# Mutating a nanobody against a Bacteroidota PepSY-like protein

The target was a beta-lactamase-inhibitor-like PepSY-like domain-containing protein from Bacteroidota.

Target sequence: MKKVFVAILISLFTLVSYSQEFDPRLEKHFGKDKLLYWQKNYPDSLGYYEFVIDNAFLIMDEKIVSARLGDEKVKEIEIPNFEDILCNHQLMDIFSLGIQIDPNRYQYIKIKDEPYYLYIKPGDYLWNKYQAGKNN

Starting nanobody, numbered sequentially: QVQLVESGGGMVQPGGSLRLSCAASGFTFSDYDMSWVRRAPGKGPEWVSDINDDGSYTYYADSVKGRFTISRDNAKNTLYLQMNSLKPEDTALYYCVKFNVRNRILSLSWGQGTQVTVSS

All structures and mutation effects described here were predicted computationally, and none was measured.

## Design 1: Y57A

Y57A trimmed the binder's CDR2 residue Tyr57 to alanine. Its partners were unknown, because the starting nanobody could not be placed reliably on the target. With Y57A, the binder's predicted hold loosened. Placement remained uncertain, so no contact explained the loss, and the start stayed the running best.

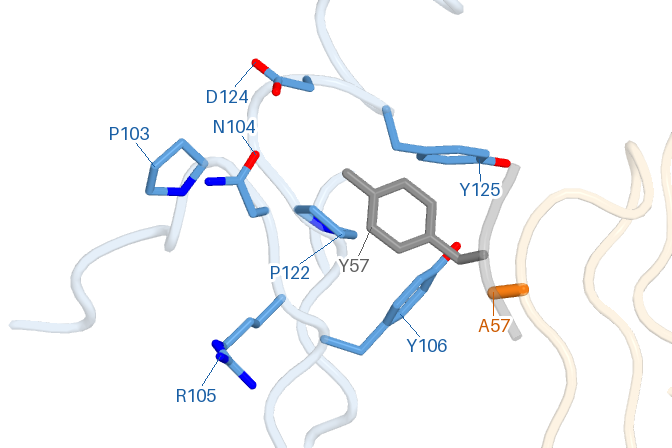
Y57A, with the old side chain gray, the new one orange, and target residues including Tyr106, Pro122 and Tyr125 blue. The close-ups each come from a single predicted structure, whose polar contacts are dashed; the discussion ignores those that don't recur across predictions.

## Design 2: R104F

R104F replaced Arg104, a charged CDR3 residue with no assignable partners, with an aromatic ring. Predicted binding afterward was worse than that of the running best. This design also lacked a dependable binding mode, leaving the cause open.

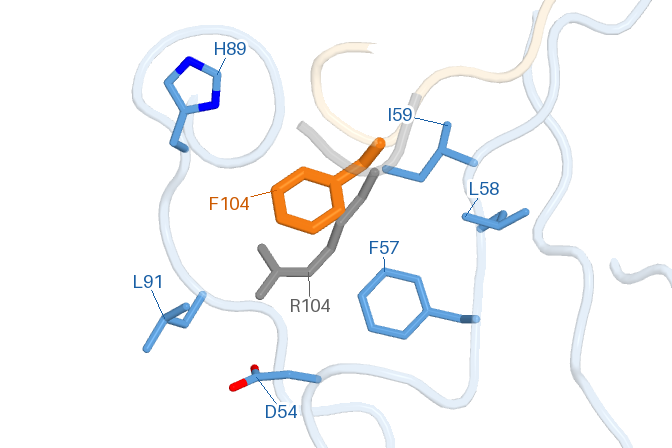
R104F beside target Asp54, Phe57, Leu58 and Ile59.

## Design 3: D50L, D53N and D54I

These mutations removed three negative charges from CDR2, at positions whose contacts were undetermined. The resulting nanobody was expected to bind more loosely. Without a trustworthy complex or separate tests, no single mutation could be blamed.

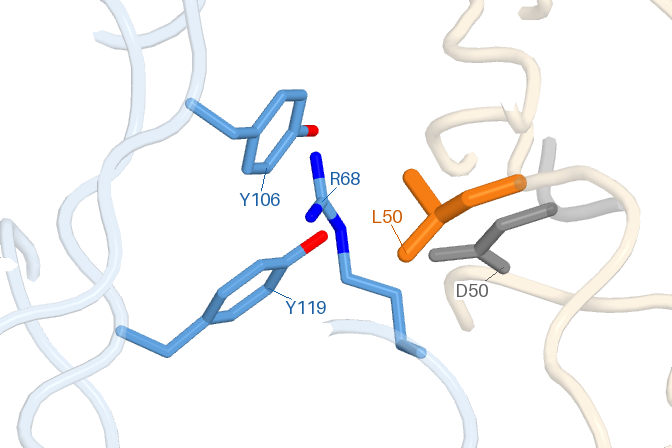
D50L near target Arg68, Tyr106 and Tyr119.

## Design 4: D50S, D53Y and Y57D

Here two CDR2 aspartates became serine and tyrosine, and Tyr57 became aspartate; none had known partners. The computed result was a loss of binding relative to the running best. The binder's position was again too uncertain to suggest why.

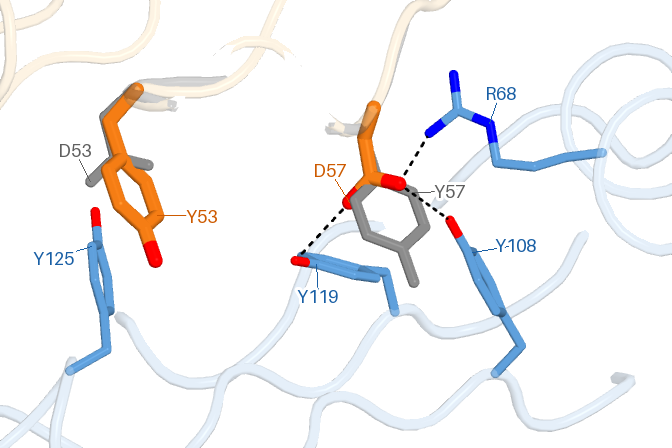
Y57D and D53Y, with the old binder laid onto the new pose, near target Arg68, Tyr108, Tyr119 and Tyr125.

## Design 5: L106V

L106V exchanged CDR3's Leu106, whose contacts were likewise unresolved, for the smaller valine. In this model, the mutation appeared to leave the nanobody far better at binding, and it became the running best.

A defined complex emerged, with binder Val106 resting against target Leu58 and Met60 and forming a backbone-to-backbone hydrogen bond with target Ile59. These target residues lie in a strand. Valine branches at its beta carbon and favors extended backbones, so it may have helped CDR3 pair along that strand while still covering its hydrophobic side chains.

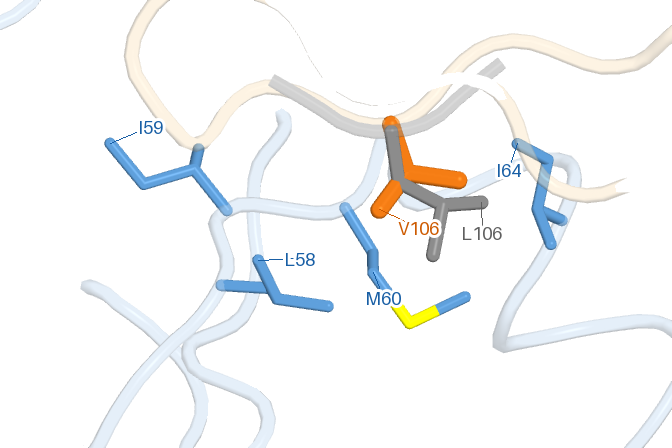
L106V beside target Leu58, Ile59, Met60 and Ile64.

## Design 6: Y57I

Y57I removed the ring of binder Tyr57, which now lay against target Tyr106, Pro122 and Tyr125. With this mutation, the modelled hold loosened sharply. Isoleucine reached only Tyr106. Elsewhere, binder Tyr59 gained contact with that same tyrosine, and binder Arg104 shifted its packing from target Asp54 to Leu58. A broad ring probably spanned the tyrosine and proline patch better than a compact branched chain.

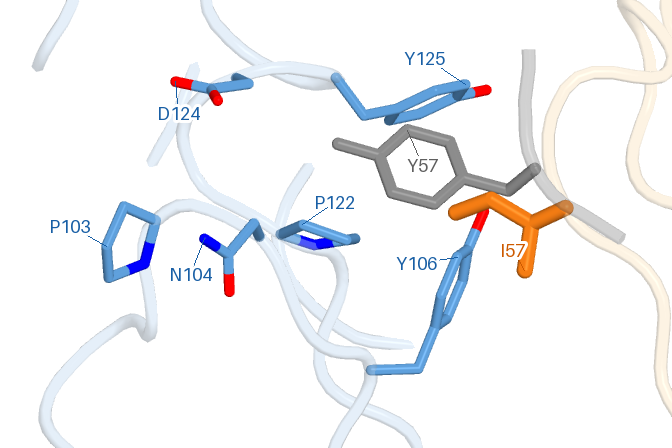
Y57I among target Tyr106, Pro122 and Tyr125.

## Design 7: Y57T

Y57T put a small polar residue in place of the same ring, the one touching target Tyr106, Pro122 and Tyr125. Predicted binding was far worse than that of the running best. The binder no longer had a reliable placement, suggesting that a hydroxyl group could not stand in for tyrosine's reach and flat surface.

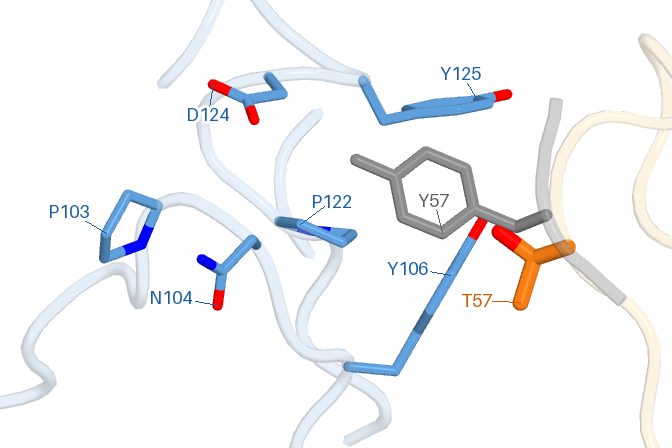
Y57T near target Tyr106, Pro122 and Tyr125.

## Design 8: I105G

I105G deleted the side chain of CDR3's Ile105, which nestled against target Ile59 and Leu86. This nanobody was predicted to bind much more loosely, and its position became uncertain. Glycine offers almost no hydrophobic surface and makes a backbone more flexible; either effect could have undermined the neighboring strand pairing.

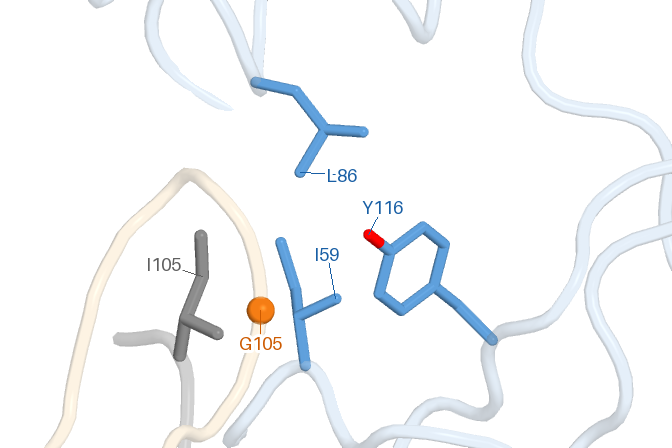
I105G with target Ile59, Leu86 and Tyr116.

## Design 9: D54E, Y57M and N103H

This design changed binder Asp54, which grazed target Tyr125 and Lys129; Tyr57, on its tyrosine and proline patch; and CDR3's Asn103, which touched target Asn88. The computed result was a large loss of binding relative to the running best.

Glu54 made fuller contact with Tyr125 and Lys129, and His103 met target His89, but Met57 kept only target Tyr106. That echoed Y57I, making the missing ring a plausible cause, although the three mutations were not separated.

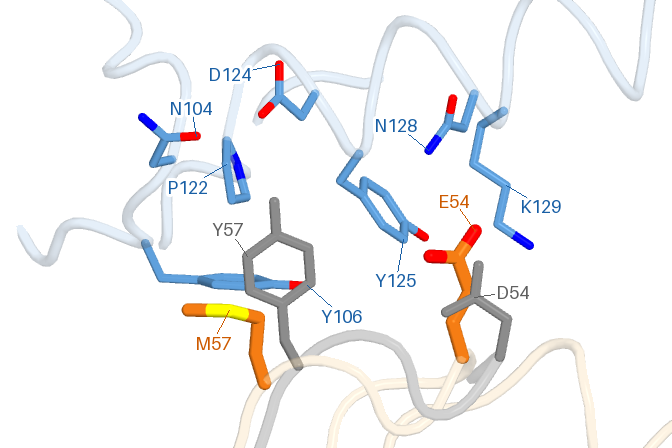
Y57M and D54E near target Tyr106, Pro122, Tyr125 and Lys129.

## Design 10: V101I and R104H

Both mutations fell in CDR3. Val101 touched target Leu58, while Arg104 lay against target Asp54 and Phe57, formed a salt bridge with Asp54, and hydrogen-bonded to the backbones of target Asp54 and Ile59. In this model, the pair appeared to improve binding, and both were carried forward.

Ile101 still touched Leu58. His104 gave up the salt bridge and packing with Asp54 but kept Phe57 and the hydrogen bonds, so the ion pair seemed dispensable. Binder Tyr59 also gained packing and a hydrogen bond with target Tyr106. The overall fit may have improved, but neither mutation could be credited alone.

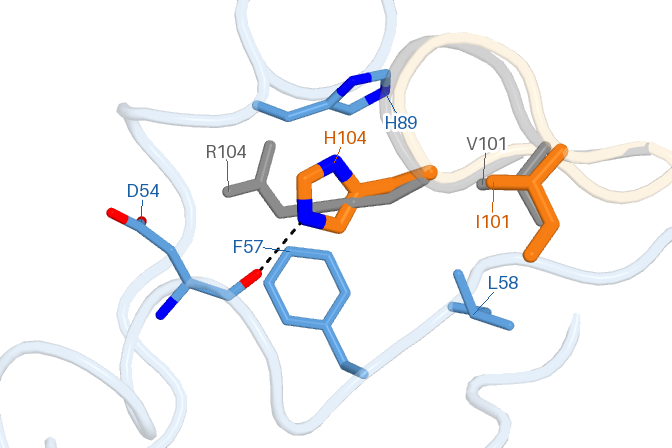
R104H and V101I beside target Asp54, Phe57, Leu58 and His89.

## Design 11: Y57W and V106Q

Y57W enlarged the binder ring touching target Asn104, Tyr106 and Pro122, while V106Q replaced the valine that covered target Leu58 and Met60 and paired with Ile59. With both, the predicted hold loosened greatly, and no dependable complex remained. Polar glutamine may have suited the hydrophobic strand poorly, or tryptophan may have been too bulky.

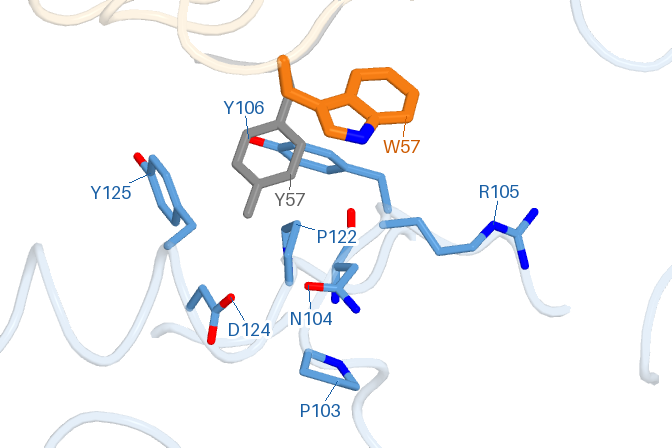
Y57W, laid onto the earlier design's pose, near target Asn104, Tyr106 and Pro122.

## Design 12: D53F, Y59I and I105W

Of the binder residues replaced here, Asp53 hydrogen-bonded to target Tyr125 and formed a salt bridge with Lys129, CDR2's Tyr59 engaged target Tyr106, and Ile105 touched target Ile59 and Leu86. Modelled binding afterward was far worse than that of the running best. The new contacts could not be established. Losing the aspartate's polar bonds and crowding the isoleucine's site were both possible causes.

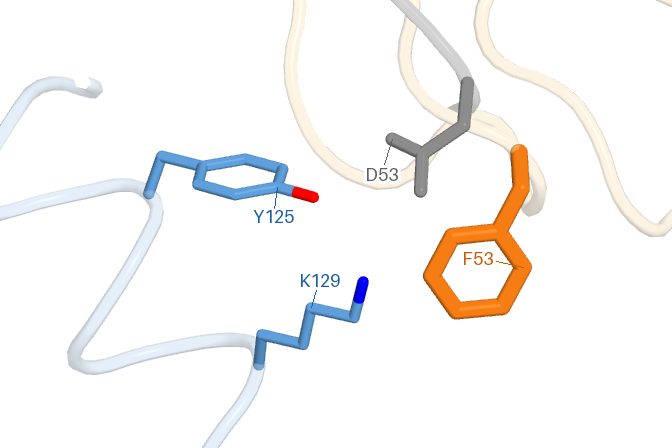
D53F beside target Tyr125 and Lys129.

## Design 13: N103D

N103D added a negative charge at binder Asn103, which had no consistent partner in the running best. The design was expected to bind more loosely. Asp103 only brushed target His89, which did little to explain the decline.

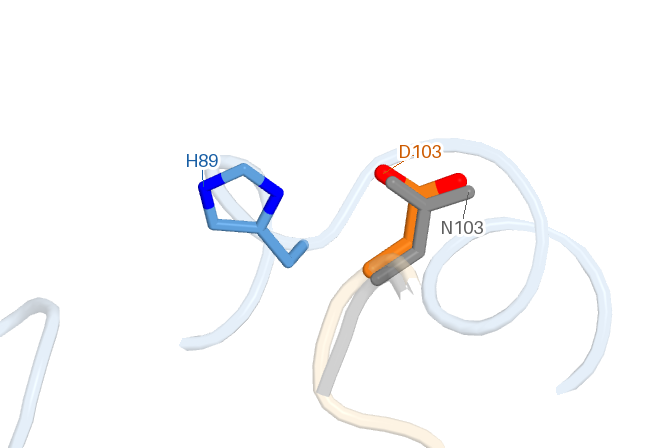
N103D next to target His89.

## Design 14: Y59Q, F99W and I101V

Y59Q replaced the binder tyrosine engaging target Tyr106, F99W enlarged a CDR3 ring lying on target Met60, and I101V restored the original residue beside target Leu58. The computed result was a gain in binding over the running best, and all three were kept.

Trp99 spread across target Leu58, Met60 and Tyr119, and Val101 retained Leu58. Gln59 merely skimmed target Arg68 and Tyr108, while binder Tyr57 lost target Pro122. The wider indole ring may have outweighed the contacts surrendered in CDR2, though it was never tested alone.

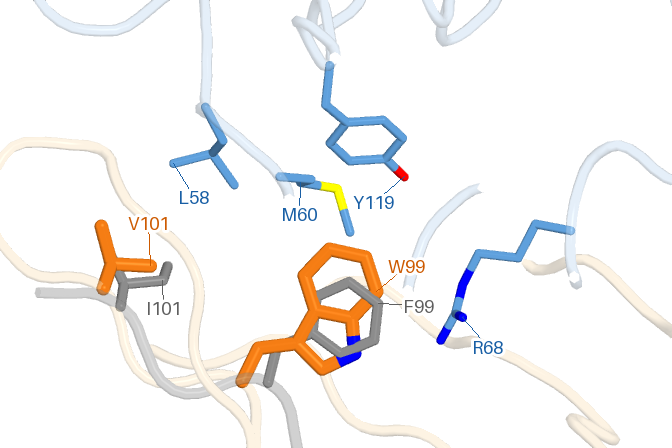
F99W and I101V with target Leu58, Met60, Arg68 and Tyr119.

## Design 15: S56I, W99Y and L108E

These mutations altered CDR2's Ser56, in faint contact with target Tyr125; Trp99, spanning target Leu58, Met60 and Tyr119; and CDR3's Leu108, against target Ile64. In this model, they appeared to leave the nanobody worse at binding.

Ile56 found no stable partner, Glu108 stayed against Ile64, and Tyr99 left the hydrophobic patch to hydrogen-bond with target Arg68. Binder Asn52 and Tyr57 gained packing, but Ser35 and Asn52 lost hydrogen bonds to target Arg68 and Tyr106, respectively, and framework Trp47 lost target Ala67. Uncovering the patch and placing a charge beside isoleucine could both have hurt.

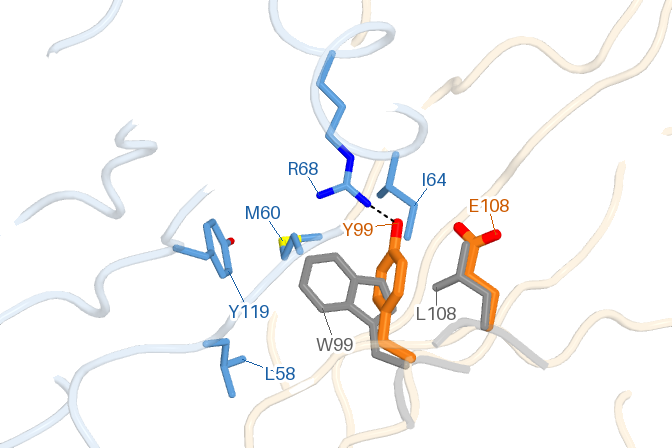
W99Y and L108E near target Leu58, Met60, Ile64 and Arg68.

## Design 16: D50T and L108D

D50T removed the CDR2 aspartate paired with target Arg68, and L108D replaced the leucine on target Ile64. With these mutations, the predicted hold loosened. Thr50 made no lasting contact, while Asp108 took over the salt bridge and binder Trp99 also met Arg68. However, binder Ser35 lost its bond to that arginine, and Trp47 lost target Ala67. The relocated charge apparently could not make up for the original polar network and leucine's packing.

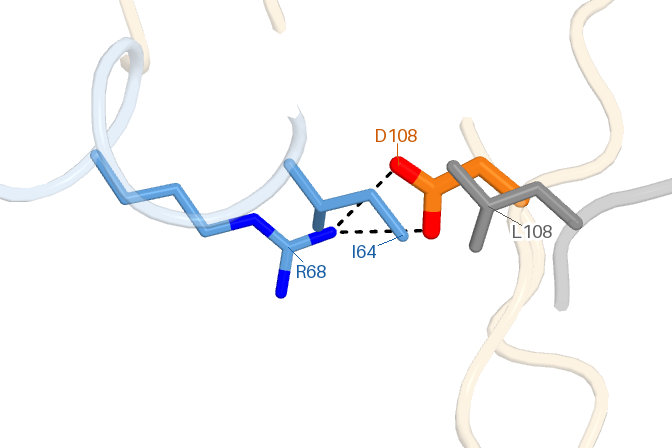
L108D with target Ile64 and Arg68.

## Design 17: S35Y

S35Y put a large ring at CDR1's Ser35, which hydrogen-bonded to target Arg68. Predicted binding was worse than that of the running best. Tyr35 made only glancing contact with target Met60, Ile64 and Tyr108. Binder Gln59 picked up a bond to Arg68 and Tyr57 regained target Pro122, but Trp47 and His104 lost packing against target Ala67 and Ile59, respectively. The added bulk probably shifted the binder without fitting snugly itself.

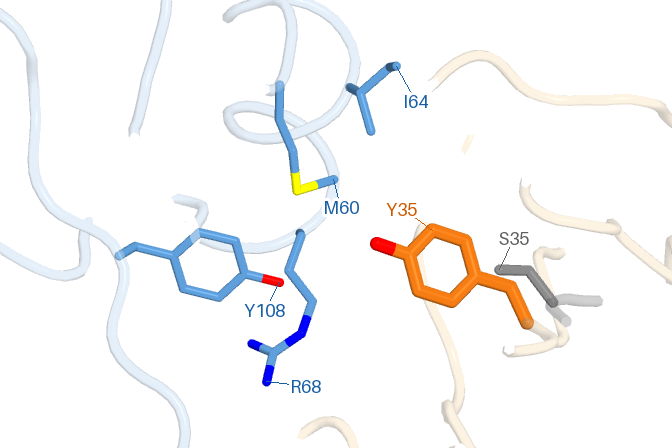
S35Y among target Met60, Ile64, Arg68 and Tyr108.

## Design 18: D50L, D53E and I105T

This design changed binder Asp50, paired with target Arg68; Asp53, bonded to target Tyr125 and Lys129; and Ile105, against target Ile59 and Leu86. It was predicted to bind far more loosely.

Glu53 preserved the aspartate's interactions. Leu50 lost the salt bridge and scarcely reached target Arg68 and Tyr119, Thr105 only grazed the isoleucine's partners, and binder Ser35 and Asn52 lost their hydrogen bonds. The damage therefore seemed likelier to come from positions 50 and 105, in unknown shares.

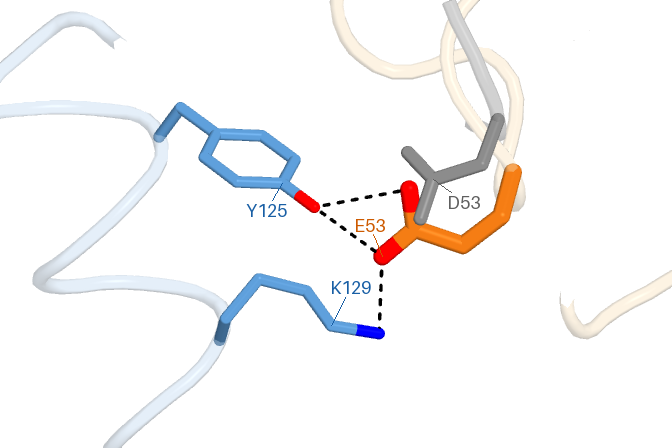
D53E beside target Tyr125 and Lys129.

## The overall best and what the target favors

Design 14 was the overall best, carrying Y59Q, F99W, R104H and L106V. Its predicted binding far exceeded that of the start, and its interface was modelled with confidence.

Final sequence: QVQLVESGGGMVQPGGSLRLSCAASGFTFSDYDMSWVRRAPGKGPEWVSDINDDGSYTQYADSVKGRFTISRDNAKNTLYLQMNSLKPEDTALYYCVKWNVRNHIVSLSWGQGTQVTVSS

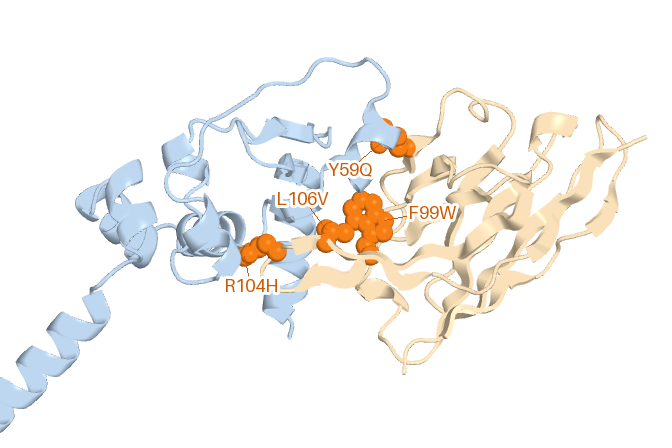
The whole final complex, with the target pale blue, the binder pale orange, and side chains that differ from the start as orange spheres.

The predictions favored a CDR3 that paired its backbone with target Ile59, through binder positions 104 and 106, and covered the surrounding hydrophobic surface. Valine at 106 had the clearest support, as the only mutation to bring a gain alone. Around it, the preferred binder had isoleucine at 105 for target Ile59 and Leu86, tryptophan at 99 for Leu58, Met60 and Tyr119, and aliphatic residues at 101 and 108. Histidine served at 104 without a salt bridge.

Beyond that strand, the predictions favored acidic binder residues at 50 and 53, facing target Arg68 and Lys129, small hydrogen-bonding residues at 35 and 52, and tyrosine at 57 against target Tyr106. They argued against replacing Tyr57, stripping the side chain from Ile105, adding bulk at Ser35 or placing aspartate at 103. Less certainly, because those mutations came in combinations, they also disfavored a polar residue at binder position 106, an acid at 108 and the loss of charge at 50.